The target is a BTB domain-containing protein.

Target sequence: MFTSRRNPNKSYRDSFSYKPEKSMSKKQRSFKEYPPTRRIVTQHPVQQSSLAQSSPTGTGSSPTSPNLNSAIVTVAVGPEQRLFAAHENILSKSPFFTEACRAQFFESNGKRVEIPNEAPEVFSAILEYLYKGDYTPRINFDKKHGSWYLDEGDAATGMSENTIYTGAGTAILKDTVIYCSAHRYRLPELQRLALKKQGLQSGVQCSTILSSARYAYANTPPSDSKLRAHYLALIIRSRNTFKRSGTMQMEMQDGGTPLFFDLFVAMCNHLDDIARSPRV

Starting minibinder sequence: FAYLFFAEFYVLDDGGDKERIEDIVEYLKSYLERMKSRGDFDDEDRREIRAFERFLRILEKFLAKFR

Predicted starting complex, target first:
């Protein structure tokens, strides 16, 4: 059962009608009108001169030490080109960065990588993963109950900031955004981690689930089956809540998408199972 | 599309009654006829038609249980 139980908001669900006024034209609900799956168009962003990296620690000596010989790479992230500094050997856990750094083999001033189509807060989580093998909120195993959980740390401070991404103009599950971003960096272990974490989230509003599912469809290749299947299963499992959602009705009126077509097909699979049962 | 999508929700959730399912079948048959009469089918049109024809066959199985 997928409901918000923590703090019932007074008007988080709109009523909706099952007899839509809107008679469907092929054009309105056509998946041919699907917004283009936009590959990230490479732009040559204007270089920014601002430096926002933390002060270096303890590496002013010889760079030839085997434990400390990795060069610092500057990564400029987002349209504002927020600067990050990271060790090349850490970034090179990602084939994306290995290739980006190789293209600058002859750079005399240290390497610079620009990622204009990435959010700084998302990249911060990617970088945390590359250094530590996890990102916040961290995943832990409860040995007493044999189950996984998310360690929010101080529960009063970070729930929405650590869980919800708002940089896309609507509330999106941050784990979904990280999953999609991890594809760009070819980090399949991070993708698996992000998928696992979002399955542990609770108390997420219907509108956020729908927005996140649309984000997943817009930001994964068509061949991605794991994140997309997660959302289809979640929506179908919680269908009583979603069918009452005014947000879902409004999004359907905005036009058909591959998400809603796939959801239609997935519901047919469940209907086939029910049709085989002795009683519907 | 939106009507058929939410109709599928209700059948999945409530099982629907015979009269509601019959109404959905009537609408779906008319909708399929309009889609097929356009005559300019790409692969997405054919995929949609197959999905709706599948839904129609499922609904007919549900109706057969009332007989």

All structures and binding effects here come from calculation, not measurement.

## Mutant 1

Problem: In the binder's third helix, A51 lies against target F261 and F264, and F62 against target L271, I274, A275 and V280. How does A51N+F62H fare?

Solution: Predicted affinity is far lower, so the starting design stays. No reliable binding pose emerges. Both mutations put polar groups on a greasy surface, and either could be responsible.

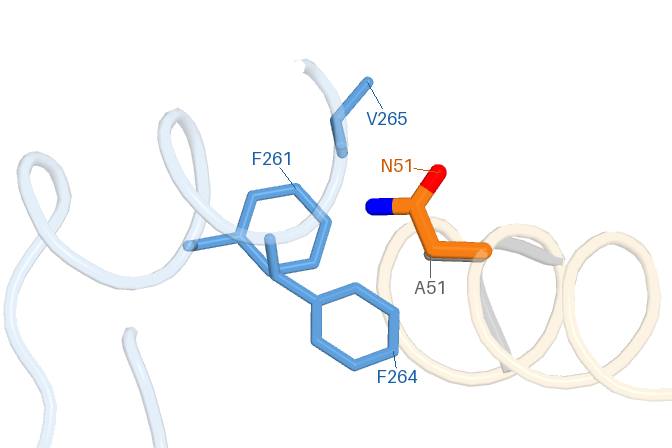
A51N overlaid on the earlier pose, with the old side chain gray, the new one orange, and target F261, F264 and V265 blue. These views use one predicted model apiece and draw its polar contacts as dashes; only those that persist from model to model count as bonds in the text.

## Mutant 2

Problem: Binder E48 touches target F261, F52 touches target F264, and F55 covers target F264, C268 and L271. Binder R54 contacts target C268, hydrogen-bonds to N269 and forms a salt bridge with D272. What follows from E48Q+F52Y+R54D+F55L?

Solution: The calculation strongly disfavors it and cannot place the binder with confidence. Binder D54 may repel target D272, and the smaller L55 may leave a gap, but neither effect is isolated.

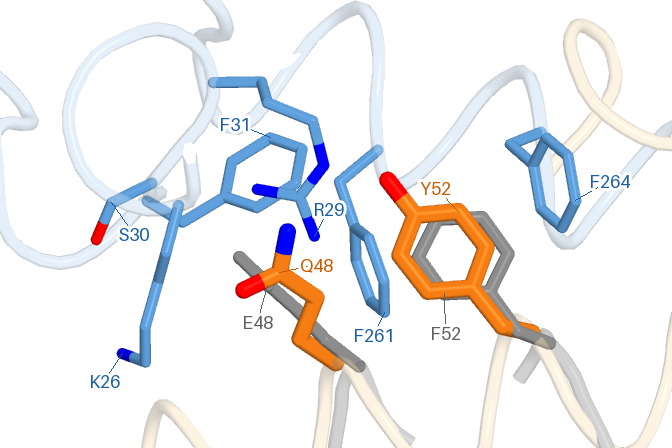
E48Q+F52Y overlaid on the earlier pose, with target residues including F261 and F264.

## Mutant 3

Problem: Binder F9, in the first helix, nestles among target R239, F242, K243, M248 and M267, while F62 covers the patch around target I274. What does F9Y+F62N do?

Solution: It is predicted to be highly damaging, with no dependable pose. Burying a hydroxyl at position 9 could be costly, as could trading the hydrophobic ring at 62 for a small amide.

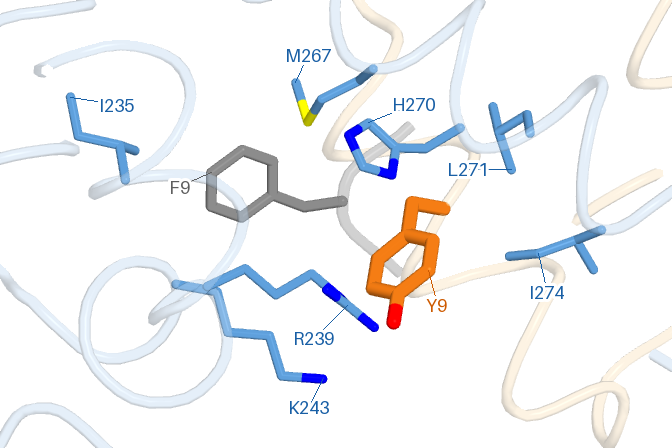
F9Y overlaid on the earlier pose, with target residues including R239, K243 and M267.

## Mutant 4

Problem: Binder E8 touches target F264, M267 and L271 and hydrogen-bonds to the C268 backbone. Binder F9 and Y10 both touch target K243, with which D13 forms a salt bridge. How does E8D+F9Y+Y10K+D13E compare?

Solution: Predicted affinity is much lower, and the pose is uncertain. F9Y is again a suspect, though binder K10 might also repel target K243.

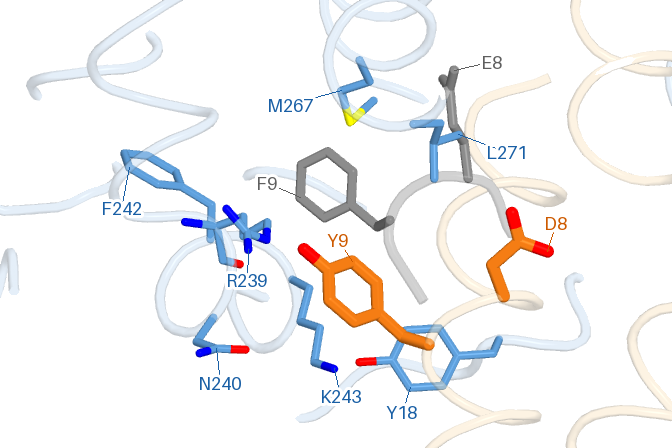
E8D+F9Y overlaid on the earlier pose, with target residues including R239, K243, M267 and L271.

## Mutant 5

Problem: Binder E8 and F55 both contact target F264 and L271, D14 pairs with target K243, and loop residue D42 has no lasting contact. What is the effect of E8Q+D14K+D42M+F55I?

Solution: This mutant is strongly disfavored, and no trustworthy complex results. Plausible causes include the charge reversal beside target K243 and the loss of the broad aromatic face of binder F55.

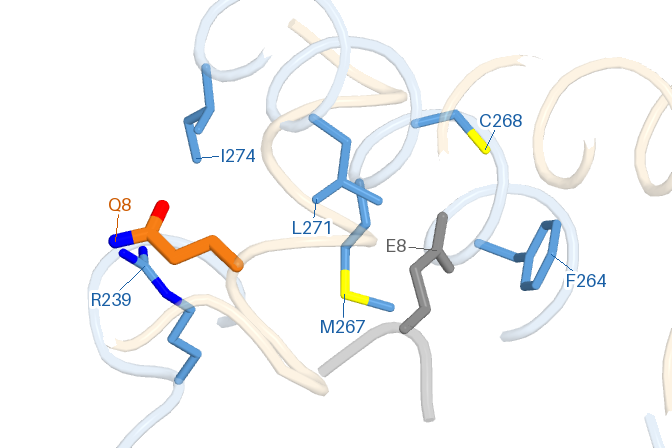
E8Q overlaid on the earlier pose, with target residues including F264, M267, C268 and L271.

## Mutant 6

Problem: Binder E8 lies against target F264, M267 and L271 and bonds to the C268 backbone. In the third helix, binder K61 touches target A275. What happens with E8A+K61M?

Solution: Predicted affinity is far higher, making this the best design so far and the base for further mutations. In a shifted pose, binder A8 keeps target F264 and M267, while M61 touches target A275 and R276. Alanine probably avoids the cost of burying a charge, and methionine may suit an arginine neighbor better than lysine does. Their contributions cannot be separated.

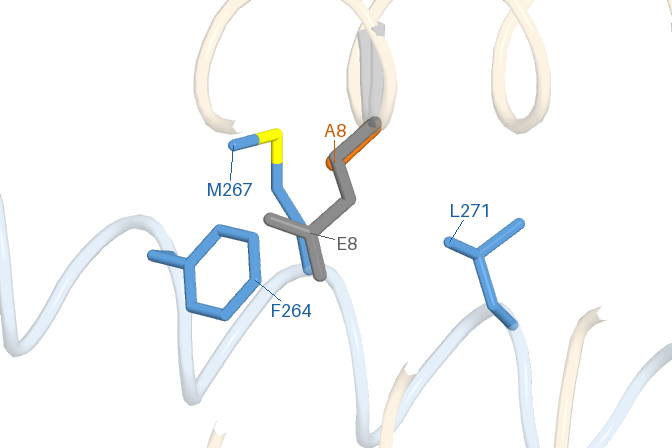
E8A, with the old binder overlaid on the new pose beside target F264, M267 and L271.

## Mutant 7

Problem: Neither E26, in the binder's second helix, nor D45, in its third, consistently touches the target. How does E26M+D45S fare?

Solution: Predicted affinity is about the same, and the mutations are not kept. The new side chains also stay off the target, which probably explains the result.

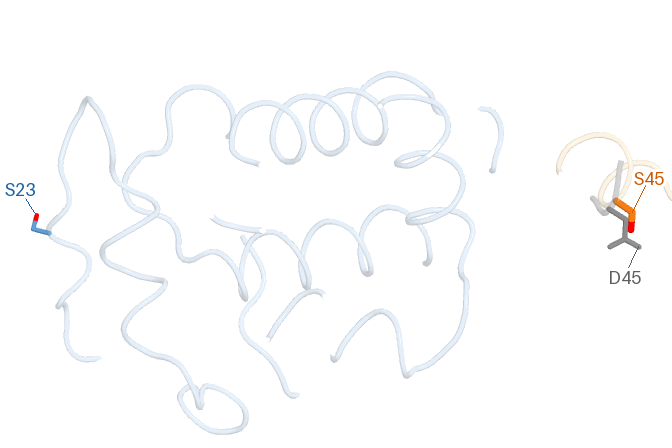
D45S, shown with target S23.

## Mutant 8

Problem: At the binder's N-terminus, F1 rests on target M252, F260 and F264, while E48 meets target F261. What does F1N+E48D do?

Solution: The pair is predicted to be tolerated, with no gain, and is not adopted. Binder N1 only grazes target M252, and D48 hardly reaches target F261, suggesting that the original contacts are dispensable.

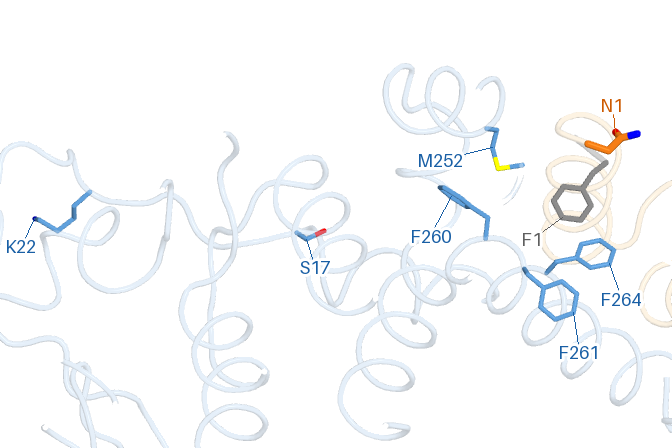
F1N, with target residues including M252, F260 and F264.

## Mutant 9

Problem: Binder R54 touches target C268, hydrogen-bonds to N269 and pairs with D272. Binder R34, in the second helix, has no regular partner on the target. What comes of R34N+R54Q?

Solution: The calculation is roughly indifferent, so the best design so far stands. Binder N34 remains out of contact, and Q54 keeps the hydrogen bond to target N269. The pose shifts, parting binder M61 from target R276 and F62 from target L271 and I274. The salt bridge appears nonessential.

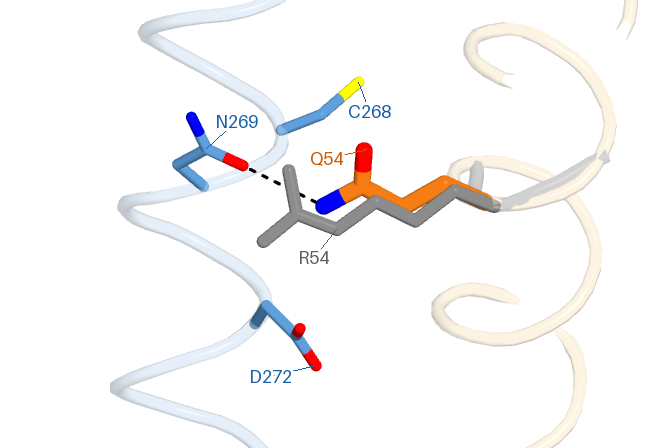
R54Q, with the old binder overlaid on the new pose beside target C268, N269 and D272.

## Mutant 10

Problem: Binder F5 sits among target M252, F260, L263, F264 and M267, a patch partly shared with F1. Binder E48 and F52 touch target F261 and F264, respectively. How does F1Y+F5Y+E48R+F52A compare?

Solution: It is predicted to be very damaging. Binder Y5 hydrogen-bonds to the backbone of target F261 but loses L263 and M267. Binder A52 scarcely reaches target F264, and F6 loses target M248 and Q249. Contacts from binder Y1 and R48 to target F261, and from Y1 and L4 to target F264, apparently cannot offset the poorer hydrophobic fit.

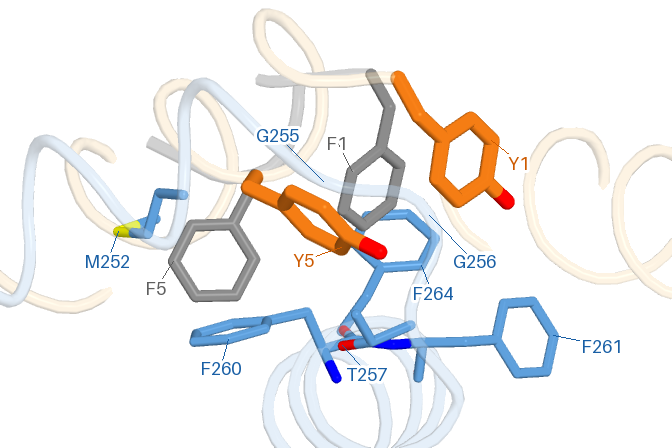
F1Y+F5Y, with target residues including M252, F260, F261 and F264.

## Mutant 11

Problem: Binder F6 touches target M248, Q249 and M252, E48 touches target F261, and F62 touches target L271, I274 and A275. Binder E44 has no stable contact. What follows from F6N+E44L+E48D+F62L?

Solution: Predicted affinity is essentially unchanged, and the mutant is set aside. Binder N6 hydrogen-bonds to target Q249 and still meets M252, perhaps compensating for the lost ring. Binder L62 keeps only target A275, D48 brushes target F261, and L44 stays clear. As the pose shifts, binder F1 leaves target M252.

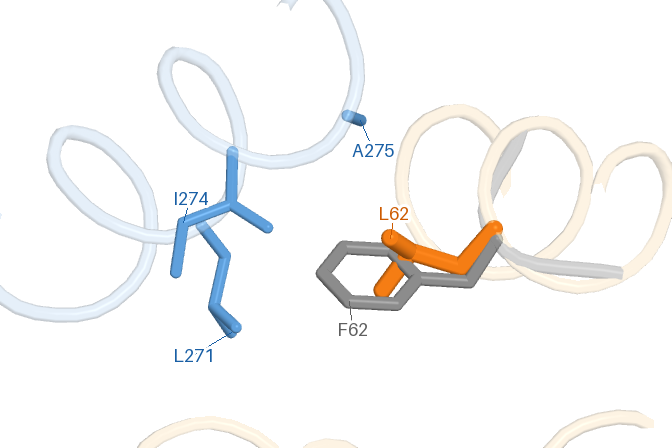
F62L, with the old binder overlaid on the new pose beside target L271, I274 and A275.

## Mutant 12

Problem: Binder M61 lies against target A275 and R276, whereas Y27, M35 and E44 make no persistent contact. What is the effect of Y27Q+M35W+E44Y+M61E?

Solution: The calculation heavily disfavors it. The binder takes a different pose, with Y44 skimming target G256, T257 and F261 and E61 off the target. Losing the methionine's packing may matter, or the second-helix mutations may disturb the binder's own fold.

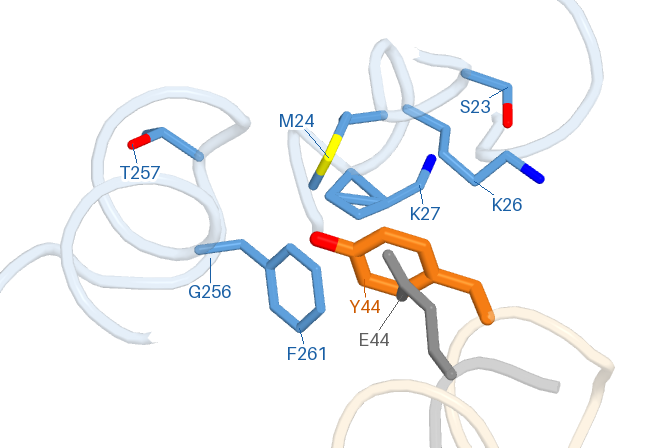
E44Y, with target residues including G256, T257 and F261.

## Mutant 13

Problem: Binder F9 contacts target R239, K243 and M267, and I58 contacts target C268, L271 and D272. Binder A2 grazes target M252, and R38 lies off the interface. How does A2K+F9L+R38I+I58V fare?

Solution: Predicted affinity is lower. In a shifted pose, binder K2 settles against target M252 and I38 stays clear, but L9 loses target R239, and both V58 and R54 lose target C268. The smaller side chains at 9 and 58 probably fill their sites less well.

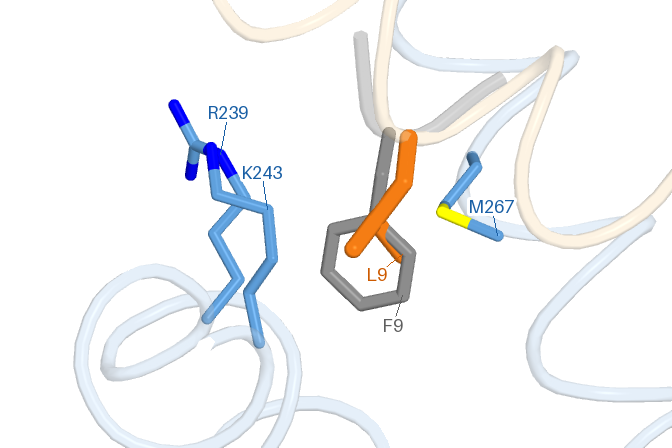
F9L, shown with target R239, K243 and M267.

## Mutant 14

Problem: Binder A8 touches target F264 and M267, F9 meets target R239, K243 and M267, and F62 meets target L271, I274 and A275. Binder Y3 has no lasting contact. What does Y3F+A8R+F9Y+F62W do?

Solution: The combination is predicted to be severely damaging, and no reliable pose is found. Arginine returns charge and bulk to a hydrophobic site, while tyrosine and tryptophan may crowd theirs. Every mutant containing F9Y has fared badly, though always alongside other mutations.

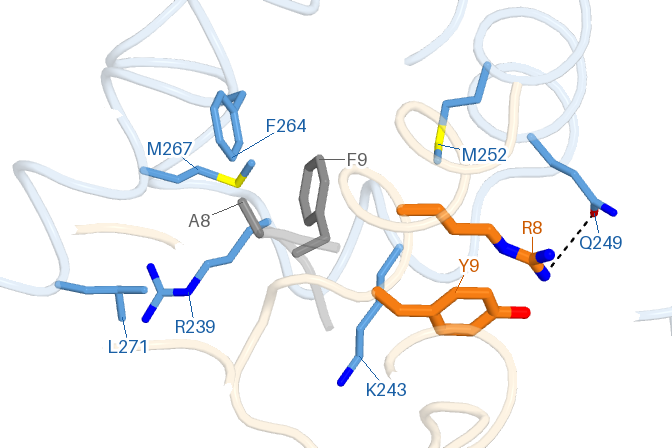
A8R+F9Y, with target residues including R239, K243, F264 and M267.

## Mutant 15

Problem: Binder A2 grazes target M252, Y3 lies off the interface, F52 touches target F264, and F62 touches target L271, I274 and A275. What happens with A2E+Y3A+F52L+F62L?

Solution: It is predicted to be advantageous and becomes the best design so far. Binder E2 rests on target M252, L52 keeps target F264, L62 keeps only target A275, and A3 stays clear. The pose shifts, and binder F1 loses target M252 and F260. These contacts do not readily explain the gain.

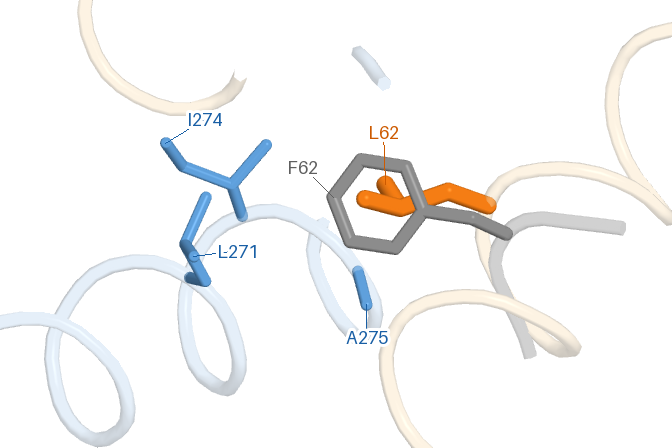
F62L, shown with target L271, I274 and A275.

## What the target wants

The best design overall is mutant 15, which carries A2E+Y3A+E8A+F52L+K61M+F62L and has far higher predicted affinity than the start.

Final sequence: FEALFFAAFYVLDDGGDKERIEDIVEYLKSYLERMKSRGDFDDEDRREIRALERFLRILEMLLAKFR

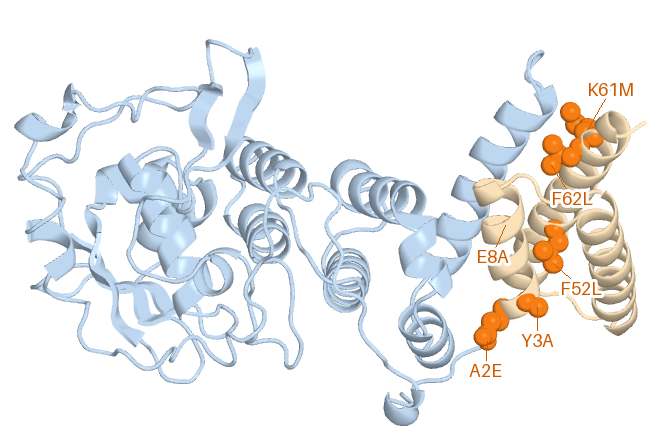
The final complex, with the target pale blue, the binder pale orange, and side chains that differ from the start as orange spheres.

The predictions favor a binder whose first and third helices cover the hydrophobic stretch around target F264, M267 and L271. Binder F5, F9, L12, F55 and I58 carry this packing, with alanine at 8 and 51, methionine at 61 and leucine sufficient at 52 and 62. Around it, binder D13 pairs with target R239 and K243, arginine or glutamine at 54 hydrogen-bonds to target N269, and K65 bonds to the target backbone around A275. Binder positions 1, 6 and 48 appear more forgiving.

The predictions disfavor combinations that put tyrosine at binder position 5 or 9, shrink 9, 55 or 58, cut 52 down to alanine, or reverse the charge at 14 or 54. They also argue against polar or charged side chains at 8, 51, 61 and 62. Because every mutant combines mutations, each of these preferences remains an inference.